Researcher: The target is a type II toxin-antitoxin system RelE/ParE family toxin from Mobiluncus mulieris.

Target sequence: MSWEIIFSDEVAAWYQGLDLKTMNKADAVLSLLAEKGNQLRMPHSKALGSGLYELRFDANRVSHRITYVFEPVAKVITLTAFRKQRQNERQEIERARRVQERYLRAREEGKRDD

Starting antibody Fv, with heavy (HC) and light (LC) chains each numbered sequentially: VH: EVQLVESGGGLVQPGGSLRLSCAASGFTSSIYFIHWVRQAPGKGLEWVARILLNRSFYRYADSVKGRFTISADTSKNTAYLQMNSLRAEDTAVYYCAKKDFRSAGNGLHVWGQGTLVTVSS VL: DIQMTQSPSSLSASVGDRVTITCRASQDFGDSDLQPLAWYQQKPGKAPKLLIYWVSRLQSGVPSRFSGSGSGTDFTLTISSLQPEDFATYYCQQSIDAPPTFGQGTKVEIK

Predicted starting complex, target first:
């Protein structure tokens, strides 16, 4: 079974800005996530708690992170993308949790409208 | 179930232009790539360009950068390859191929039948 | 750029033979968990068909007589018992590094 990957606006814009080499590596790790879903583990995926995950890859000496959540049925919802730096990881994870909370709230409101 | 159909190939003079289309059908909603891959007569496969449908994000091979433009009409699930300033070395069968993140791995699992582009005086 | 070199360039074999095609990358792919190496089959006048992805994973609908193996720079496609419909040209492709390059192809002919 394969998993559907849904790009957030942020992740889509980040992806558009990649050079070809970095994009090919991003494609490879995103394809691995689509194949393995919630079975993907370190070094490619790390659970951040509370249903938040980060996808991980290196390209051109830069460590890239894409945060995401799972949805039924077999969906991956991407949230944020960032370059890991020594001092920014905590701030970026906190930002990803705020984006996650916003996503979850919007999803709950959509259910009520219909 | 997923099908790709190329069109727009033909004979063109050097320096001329041609627009190829790649119409996709038979899929459900997902993010996917359309790639263009070409094959000169008697030669191997060469990647040309790709676009991420639904978001219209694109990349090119260095050999065509500045001359070719890839685009999409997402309402028609169709990608286009505009080829300008054509040269004899662009003569090839042009395939479109599909990769999506729901399907198996990193491979191009759906291919069209190809459309022939001949650049000759 | 990573160049992919296939060997042999062509071969002749009989129905039932075991056929082995190799593909060598000009550079190590690096991270061993991300080896996006694919194999394609192409018949004359037809589009390529995906056989193998992730080095060794069989695409849906591909007969089990096809298998892939390898790591680092050296990769192999094996057909365990050649059938009349397997006579074709085979290509490997890397997509770990830009541009995503193909091998030059290996033509398999039936004696």
């Amino acid at each position: 079974m394969s998993w559907e990957i849904i790009f957030s606006d942020e992740v889509a814009a980040w992806y558009q800005g990649l050079d070809l080499k970095t994009m090919n590596k991003a494609d490879a790790v995103l394809s691995l996530l689509a194949e393995k879903g919630n079975q993907l583990r370190m070094p490619h995926s790390k659970a951040l708690g509370s249903g938040l995950y980060e996808l991980r890859f290196d390209a051109n000496r830069v460590s890239h992170r894409i945060t995401y959540v799972f949805e039924p049925v077999a969906k991956v919802i991407t949230l944020t993308a960032f370059r890991k730096q020594r001092q920014n990881e905590r701030q970026e994870i906190e930002r990803a949790r705020r984006v996650q909370e916003r996503y979850l709230r919007a999803r709950e409101e959509g259910k009520r409208d219909d | 179930e997923v099908q790709l159909v190329e069109s727009g190939g033909g004979l063109v003079q050097p320096g001329g232009s041609l627009r190829l289309s790649c119409a996709a059908s038979g899929f459900t909603s997902s993010i996917y790539f359309i790639h263009w891959v070409r094959q000169a007569p008697g030669k191997g496969l060469e990647w040309v360009a790709r676009i991420l449908l639904n978001r219209s994000f694109y990349r090119y091979a260095d050999s065509v950068k500045g001359r070719f433009t890839i685009s999409a009409d997402t309402s028609k699930n169709t990608a286009y390859l505009q080829m300008n300033s054509l040269r004899a070395e662009d003569t090839a069968v042009y395939y479109c191929a599909k990769k999506d993140f729901r399907s198996a791995g990193n491979g191009l699992h759906v291919w069209g039948q190809g459309t022939l582009v001949t650049v000759s005086s | 750029d990573i160049q992919m070199t296939q060997s042999p360039s062509s071969l002749s074999a009989s129905v039932g033979d075991r056929v082995t095609i190799t593909c060598r990358a000009s550079q190590d792919f690096g991270d061993s968990d991300l080896q996006p190496l694919a194999w394609y089959q192409q018949k004359p006048g037809k589009a390529p068909k995906l056989l193998i992805y992730w080095v060794s994973r069989l695409q849906s609908g591909v007969p089990s007589r096809f298998s892939g193996s390898g790591s680092g720079t050296d990769f192999t496609l094996t057909i365990s018992s050649l059938q009349p419909e397997d006579f074709a040209t085979y290509y490997c492709q890397q997509s770990i590094d830009a541009p995503p390059t193909f091998g030059q192809g290996t033509k398999v002919e039936i004696k």

Modeller: All the structures and binding outcomes here are computed predictions, and none is a measurement.

Researcher: What does LC W54→V, in CDR-L2, do?

Modeller: It makes the antibody less likely to bind, by the model. The replacement trades a broad aromatic ring for a small branched side chain, but neither version settles into a reliable pose, so contacts cannot explain the difference. The starting design remains the parent.

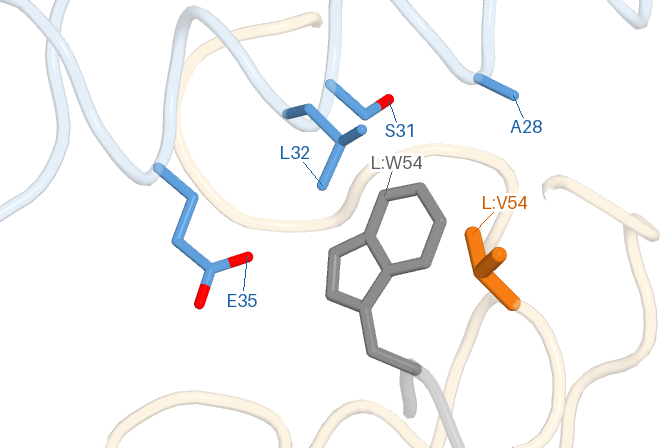
LC W54→V near target A28, S31, L32 and E35, with the old side chain gray, the new one orange and target residues blue. Each close-up shows one of several predicted models, with close polar atoms joined by dashes; the discussion ignores those that don't recur across predictions.

Researcher: How about HC R55→Y + HC R102→S?

Modeller: This variant is far more likely to bind, by the model, and becomes the parent. A defined pose now emerges. In CDR-H2, HC Y55 hydrogen-bonds to the backbone of target F7 and rests against F7 and A12. In CDR-H3, the backbone of HC S102 hydrogen-bonds to target S2. Removing two long, charged arginines may let the loops approach this largely nonpolar patch, though neither replacement can be credited alone.

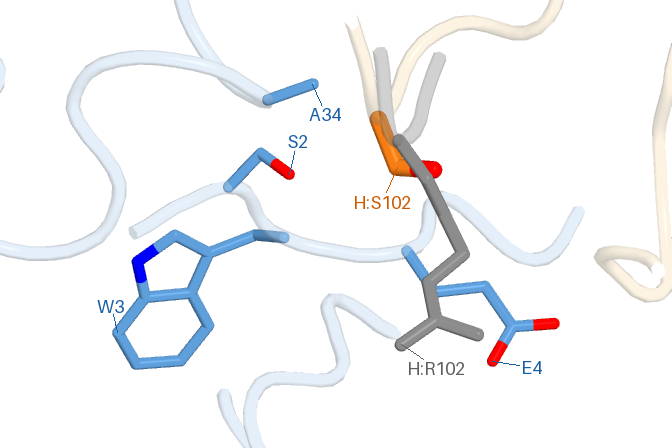
HC R102→S beside target S2, W3, E4 and A34.

Researcher: And LC F29→L, in CDR-L1?

Modeller: Binding becomes less likely, by the model, so phenylalanine stays. Neither side chain keeps a steady hold on the target. Elsewhere, HC R59 loses its hydrogen bond to the backbone of target L18, while LC D33 and LC W54 lose contact with target H44 and L32, respectively. The ring may help shape its loop and so position other residues.

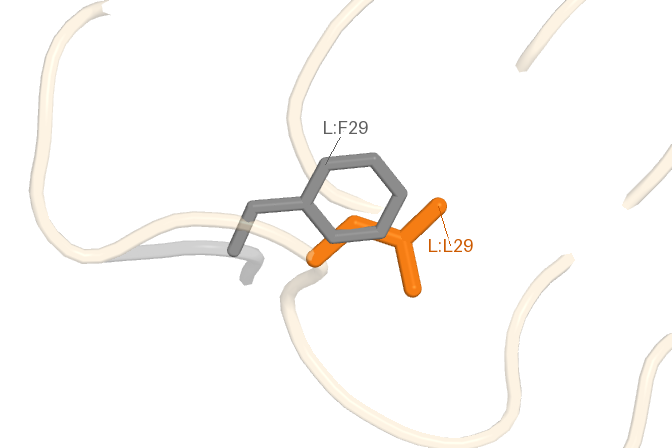
LC F29→L, with no target residue near enough to show.

Researcher: What happens with HC F101→W, in CDR-H3?

Modeller: By the model, the variant is more likely to bind, and it is the new parent. Both rings lie against target I5, F7, D27 and L30, and the larger indole plausibly fills this mostly hydrophobic surface better. HC S29 also gains a hydrogen bond to target E4 and HC F57 reaches target F7, although HC L52 slips off target Y15.

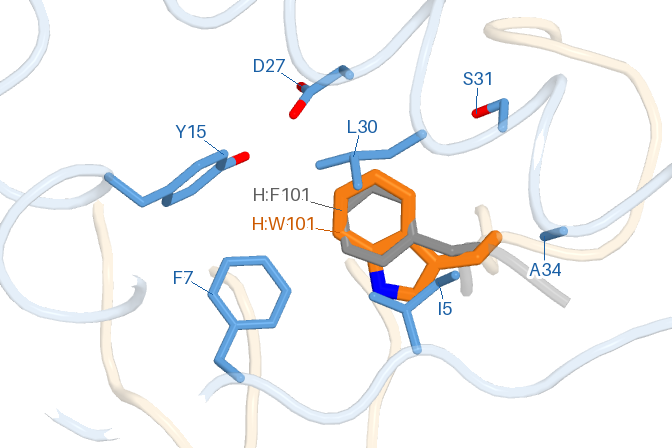
HC F101→W among target I5, F7, Y15, D27, L30, S31 and A34.

Researcher: What about HC R50→L + LC W54→H?

Modeller: Together they leave the antibody less likely to bind, by the model, and neither is kept. HC R50, in CDR-H2, forms a salt bridge with target D27 and leans on M23, whereas leucine only grazes L20 and M23. At LC 54, contact moves from target A28 to S31. HC F33 and HC L52 gain packing, but HC Y55 lets go of target F7 and HC S29 of target E4. Leaving D27 without its charged partner is a plausible cost, though the two effects cannot be separated.

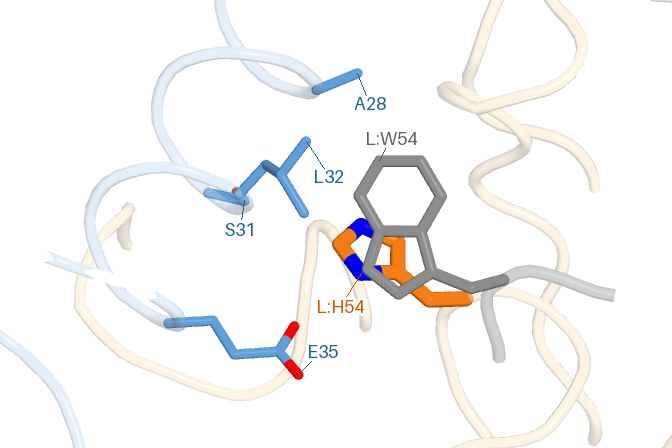
LC W54→H beside target A28, S31, L32 and E35.

Researcher: How does LC I96→A, in CDR-L3, fare?

Modeller: The model rates it much less likely to bind, and the parent stands. Isoleucine lies against target K25, whose long hydrocarbon stem can suit a nonpolar partner. Alanine merely brushes target K21, N24 and K25. HC W101 and HC N106 also lose target D27, and HC S29 loses target E4, suggesting that the missing bulk unsettles the wider interface.

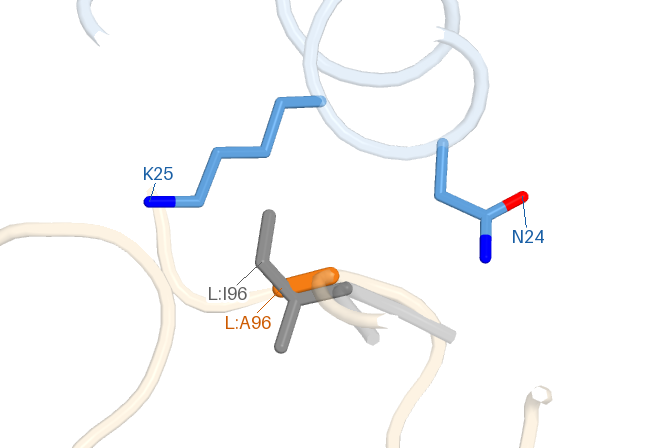
LC I96→A beside target N24 and K25.

Researcher: And LC R57→H, in CDR-L2?

Modeller: That variant is less likely to bind, by the model, so arginine is retained. Its salt bridge to target E35 gives way to a glancing contact. Histidine is shorter and mostly uncharged at neutral pH, which probably makes it a poor partner for the glutamate.

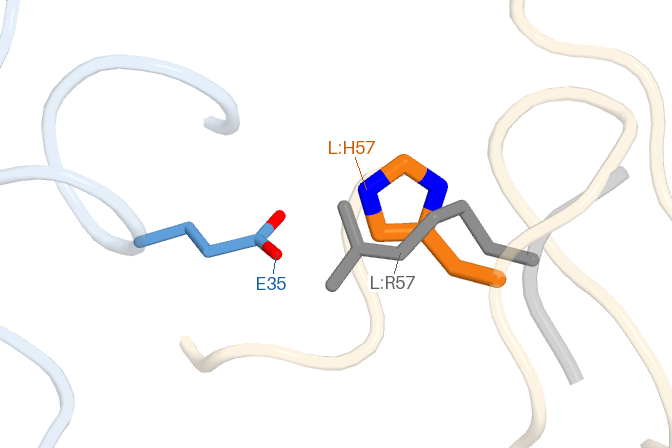
LC R57→H beside target E35.

Researcher: What comes of LC S32→V, in CDR-L1?

Modeller: The model makes binding less likely, and serine stays. Neither residue touches the target consistently. The distant hydrogen bond between HC S29 and target E4 disappears, but the local contacts offer no explanation.

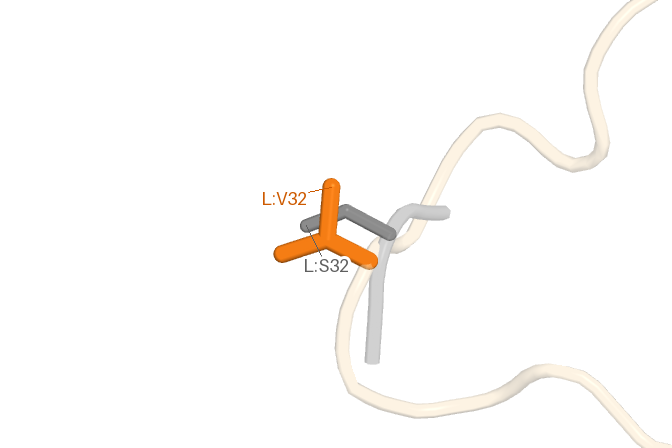
LC S32→V, with no target residue in drawing range.

Researcher: What does LC W54→F do?

Modeller: It is far less likely to bind, by the model, and is dropped. Phenylalanine touches target A28 just as tryptophan does. Elsewhere, the backbone of HC S102 regains its hydrogen bond to target S2, and HC F57 leaves target F7. These shifts hardly explain so large a decline. Every variant replacing this tryptophan does worse than its parent, so the indole's size or shape may matter.

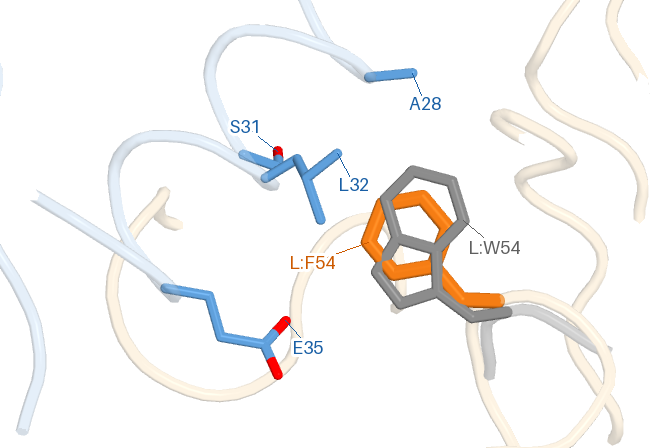
LC W54→F near target A28, S31, L32 and E35.

Researcher: How about HC S29→I, in CDR-H1?

Modeller: By the model, binding is much less likely, so the parent is unchanged. Serine hydrogen-bonds to target E4, while isoleucine has no hydroxyl and finds no lasting contact. HC F33 gains target Y15, but HC R50 comes off target M23, and both HC K99 and the HC G105 backbone lose hydrogen bonds to target S31. A bulky nonpolar group here seems to disturb the heavy chain's seating.

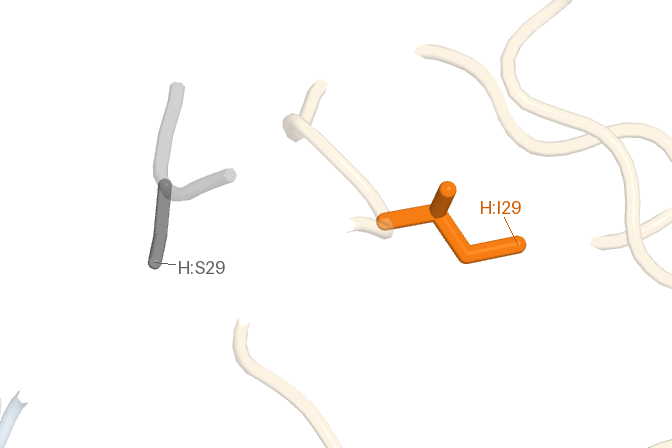
HC S29→I, with the old binder overlaid on the new pose and no target residue close enough to draw.

Researcher: And HC F57→V, in CDR-H2?

Modeller: This variant is more likely to bind, by the model, and takes over as parent. Phenylalanine touches target F7, A12, Y15 and Q16. Valine keeps Y15 and Q16, gives up the other two and adds M23, while HC L52 returns to target Y15. The smaller side chain may let the loop sit more snugly against the target's helices.

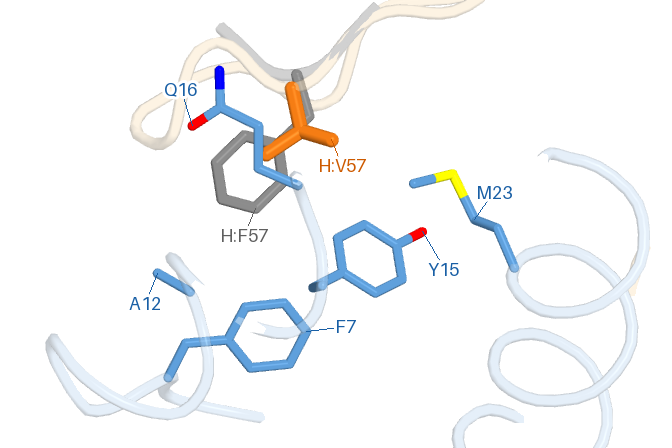
HC F57→V among target F7, A12, Y15, Q16 and M23.

Researcher: What happens with HC Y55→W?

Modeller: The antibody becomes less likely to bind, by the model, and tyrosine stays. Tryptophan rests on target F7 and A12 but lacks tyrosine's hydrogen bond to the F7 backbone. HC F33 and HC L52 pick up packing, while HC S102 leaves target A34. The added nonpolar contact apparently cannot make up for the hydrogen bond.

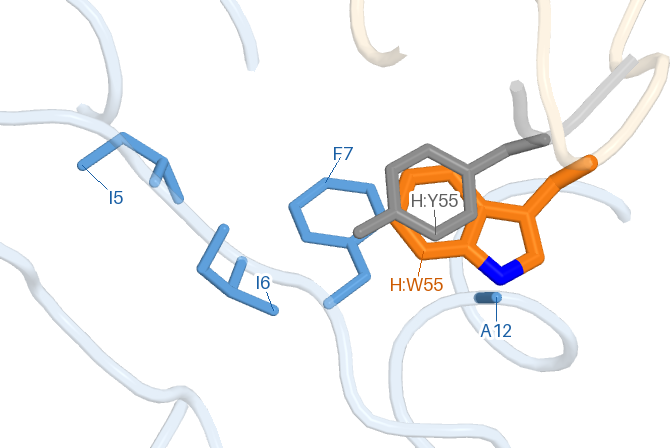
HC Y55→W beside target I5, I6, F7 and A12.

Researcher: What about HC N54→K, next door in CDR-H2?

Modeller: The model finds it more likely to bind, and it becomes the parent. The replacement adds a positive charge, but neither asparagine nor lysine makes a persistent target contact, so the contacts leave this gain unexplained.

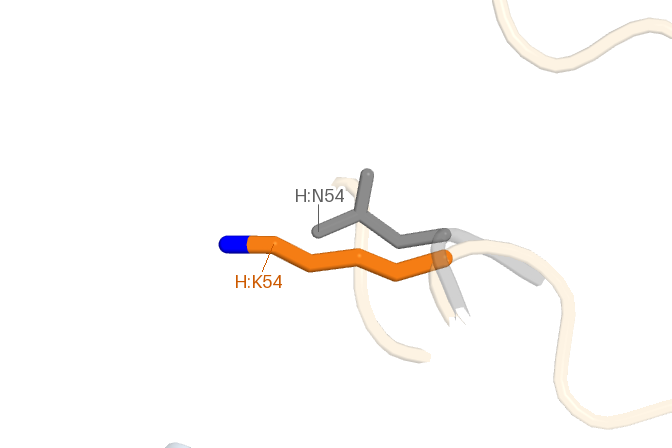
HC N54→K, with no target residue near enough to appear.

Researcher: How does HC Y55→L fare?

Modeller: It is far less likely to bind, by the model, and is set aside. Leucine touches target F7 and A12, and its backbone hydrogen-bonds to target Q16, but the bond to the F7 backbone is gone. HC S29 and HC I31 also lose target E4, and HC S102 loses target A34. Both tryptophan and leucine lack the hydroxyl, and leucine lacks a ring too, which may explain its steeper fall.

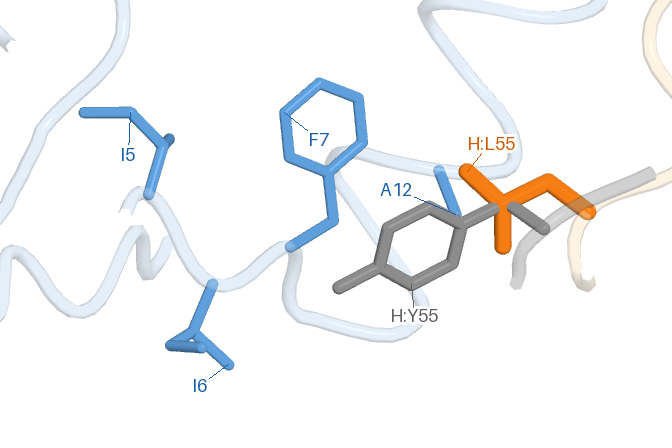
HC Y55→L beside target I5, I6, F7 and A12.

Researcher: And HC N106→L, in CDR-H3?

Modeller: The variant is about as likely to bind as the parent, by the model, so asparagine stays. Leucine keeps the contact with target D27 and adds A28, while HC K99 loses its hydrogen bond to target S31. The two changes may roughly cancel.

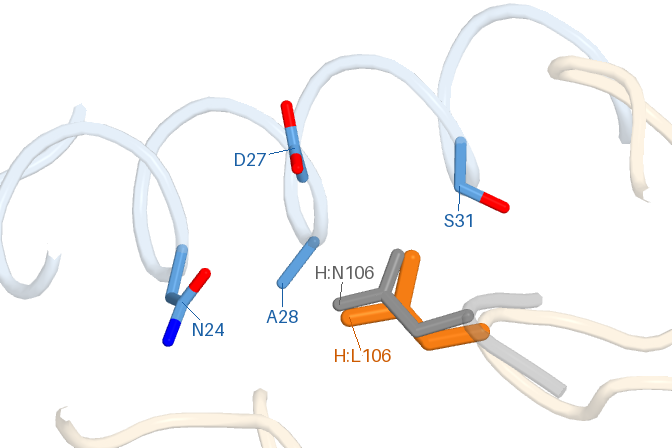
HC N106→L among target N24, D27, A28 and S31.

Researcher: Which design is best overall?

Modeller: It carries HC N54→K + HC R55→Y + HC F57→V + HC F101→W + HC R102→S, with the light chain unchanged. By the model, it is far more likely to bind than the start and has a confidently placed interface.

Its sequence: VH: EVQLVESGGGLVQPGGSLRLSCAASGFTSSIYFIHWVRQAPGKGLEWVARILLKYSVYRYADSVKGRFTISADTSKNTAYLQMNSLRAEDTAVYYCAKKDWSSAGNGLHVWGQGTLVTVSS VL: DIQMTQSPSSLSASVGDRVTITCRASQDFGDSDLQPLAWYQQKPGKAPKLLIYWVSRLQSGVPSRFSGSGSGTDFTLTISSLQPEDFATYYCQQSIDAPPTFGQGTKVEIK

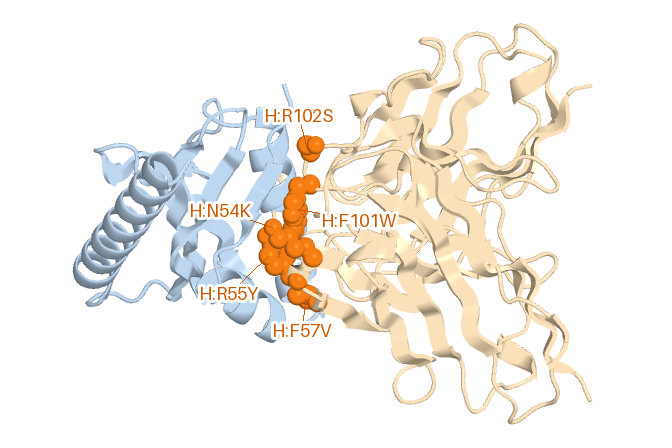
The whole final complex, with the target pale blue, the binder pale orange and side chains that differ from the start as orange spheres.

Researcher: What does this target want from a binder?

Modeller: The predictions favor a large aromatic, tryptophan at HC 101, on the surface formed by target I5, F7, Y15, D27 and L30. Beside it, they favor tyrosine at HC 55 to reach the F7 backbone, and a compact valine at HC 57 against target Y15, Q16 and M23. In the light chain, they favor tryptophan at LC 54, ending up against target L32, and isoleucine at LC 96 against target K25.

Polar partners complete the modelled interface. HC R50, LC R57 and LC D97 form salt bridges with target D27, E35 and K21, respectively, while HC S29 and HC K99 hydrogen-bond to target E4 and S31. Only some of these positions are varied, and HC R50 and HC 102 only in paired replacements.

The predictions argue against breaking charge pairs, shrinking LC W54 or LC I96, and trading the hydroxyl at HC 29 or HC 55 for nonpolar bulk. They also favor keeping LC F29 and LC S32 and placing lysine at HC 54, even though none of these steadily touches the target.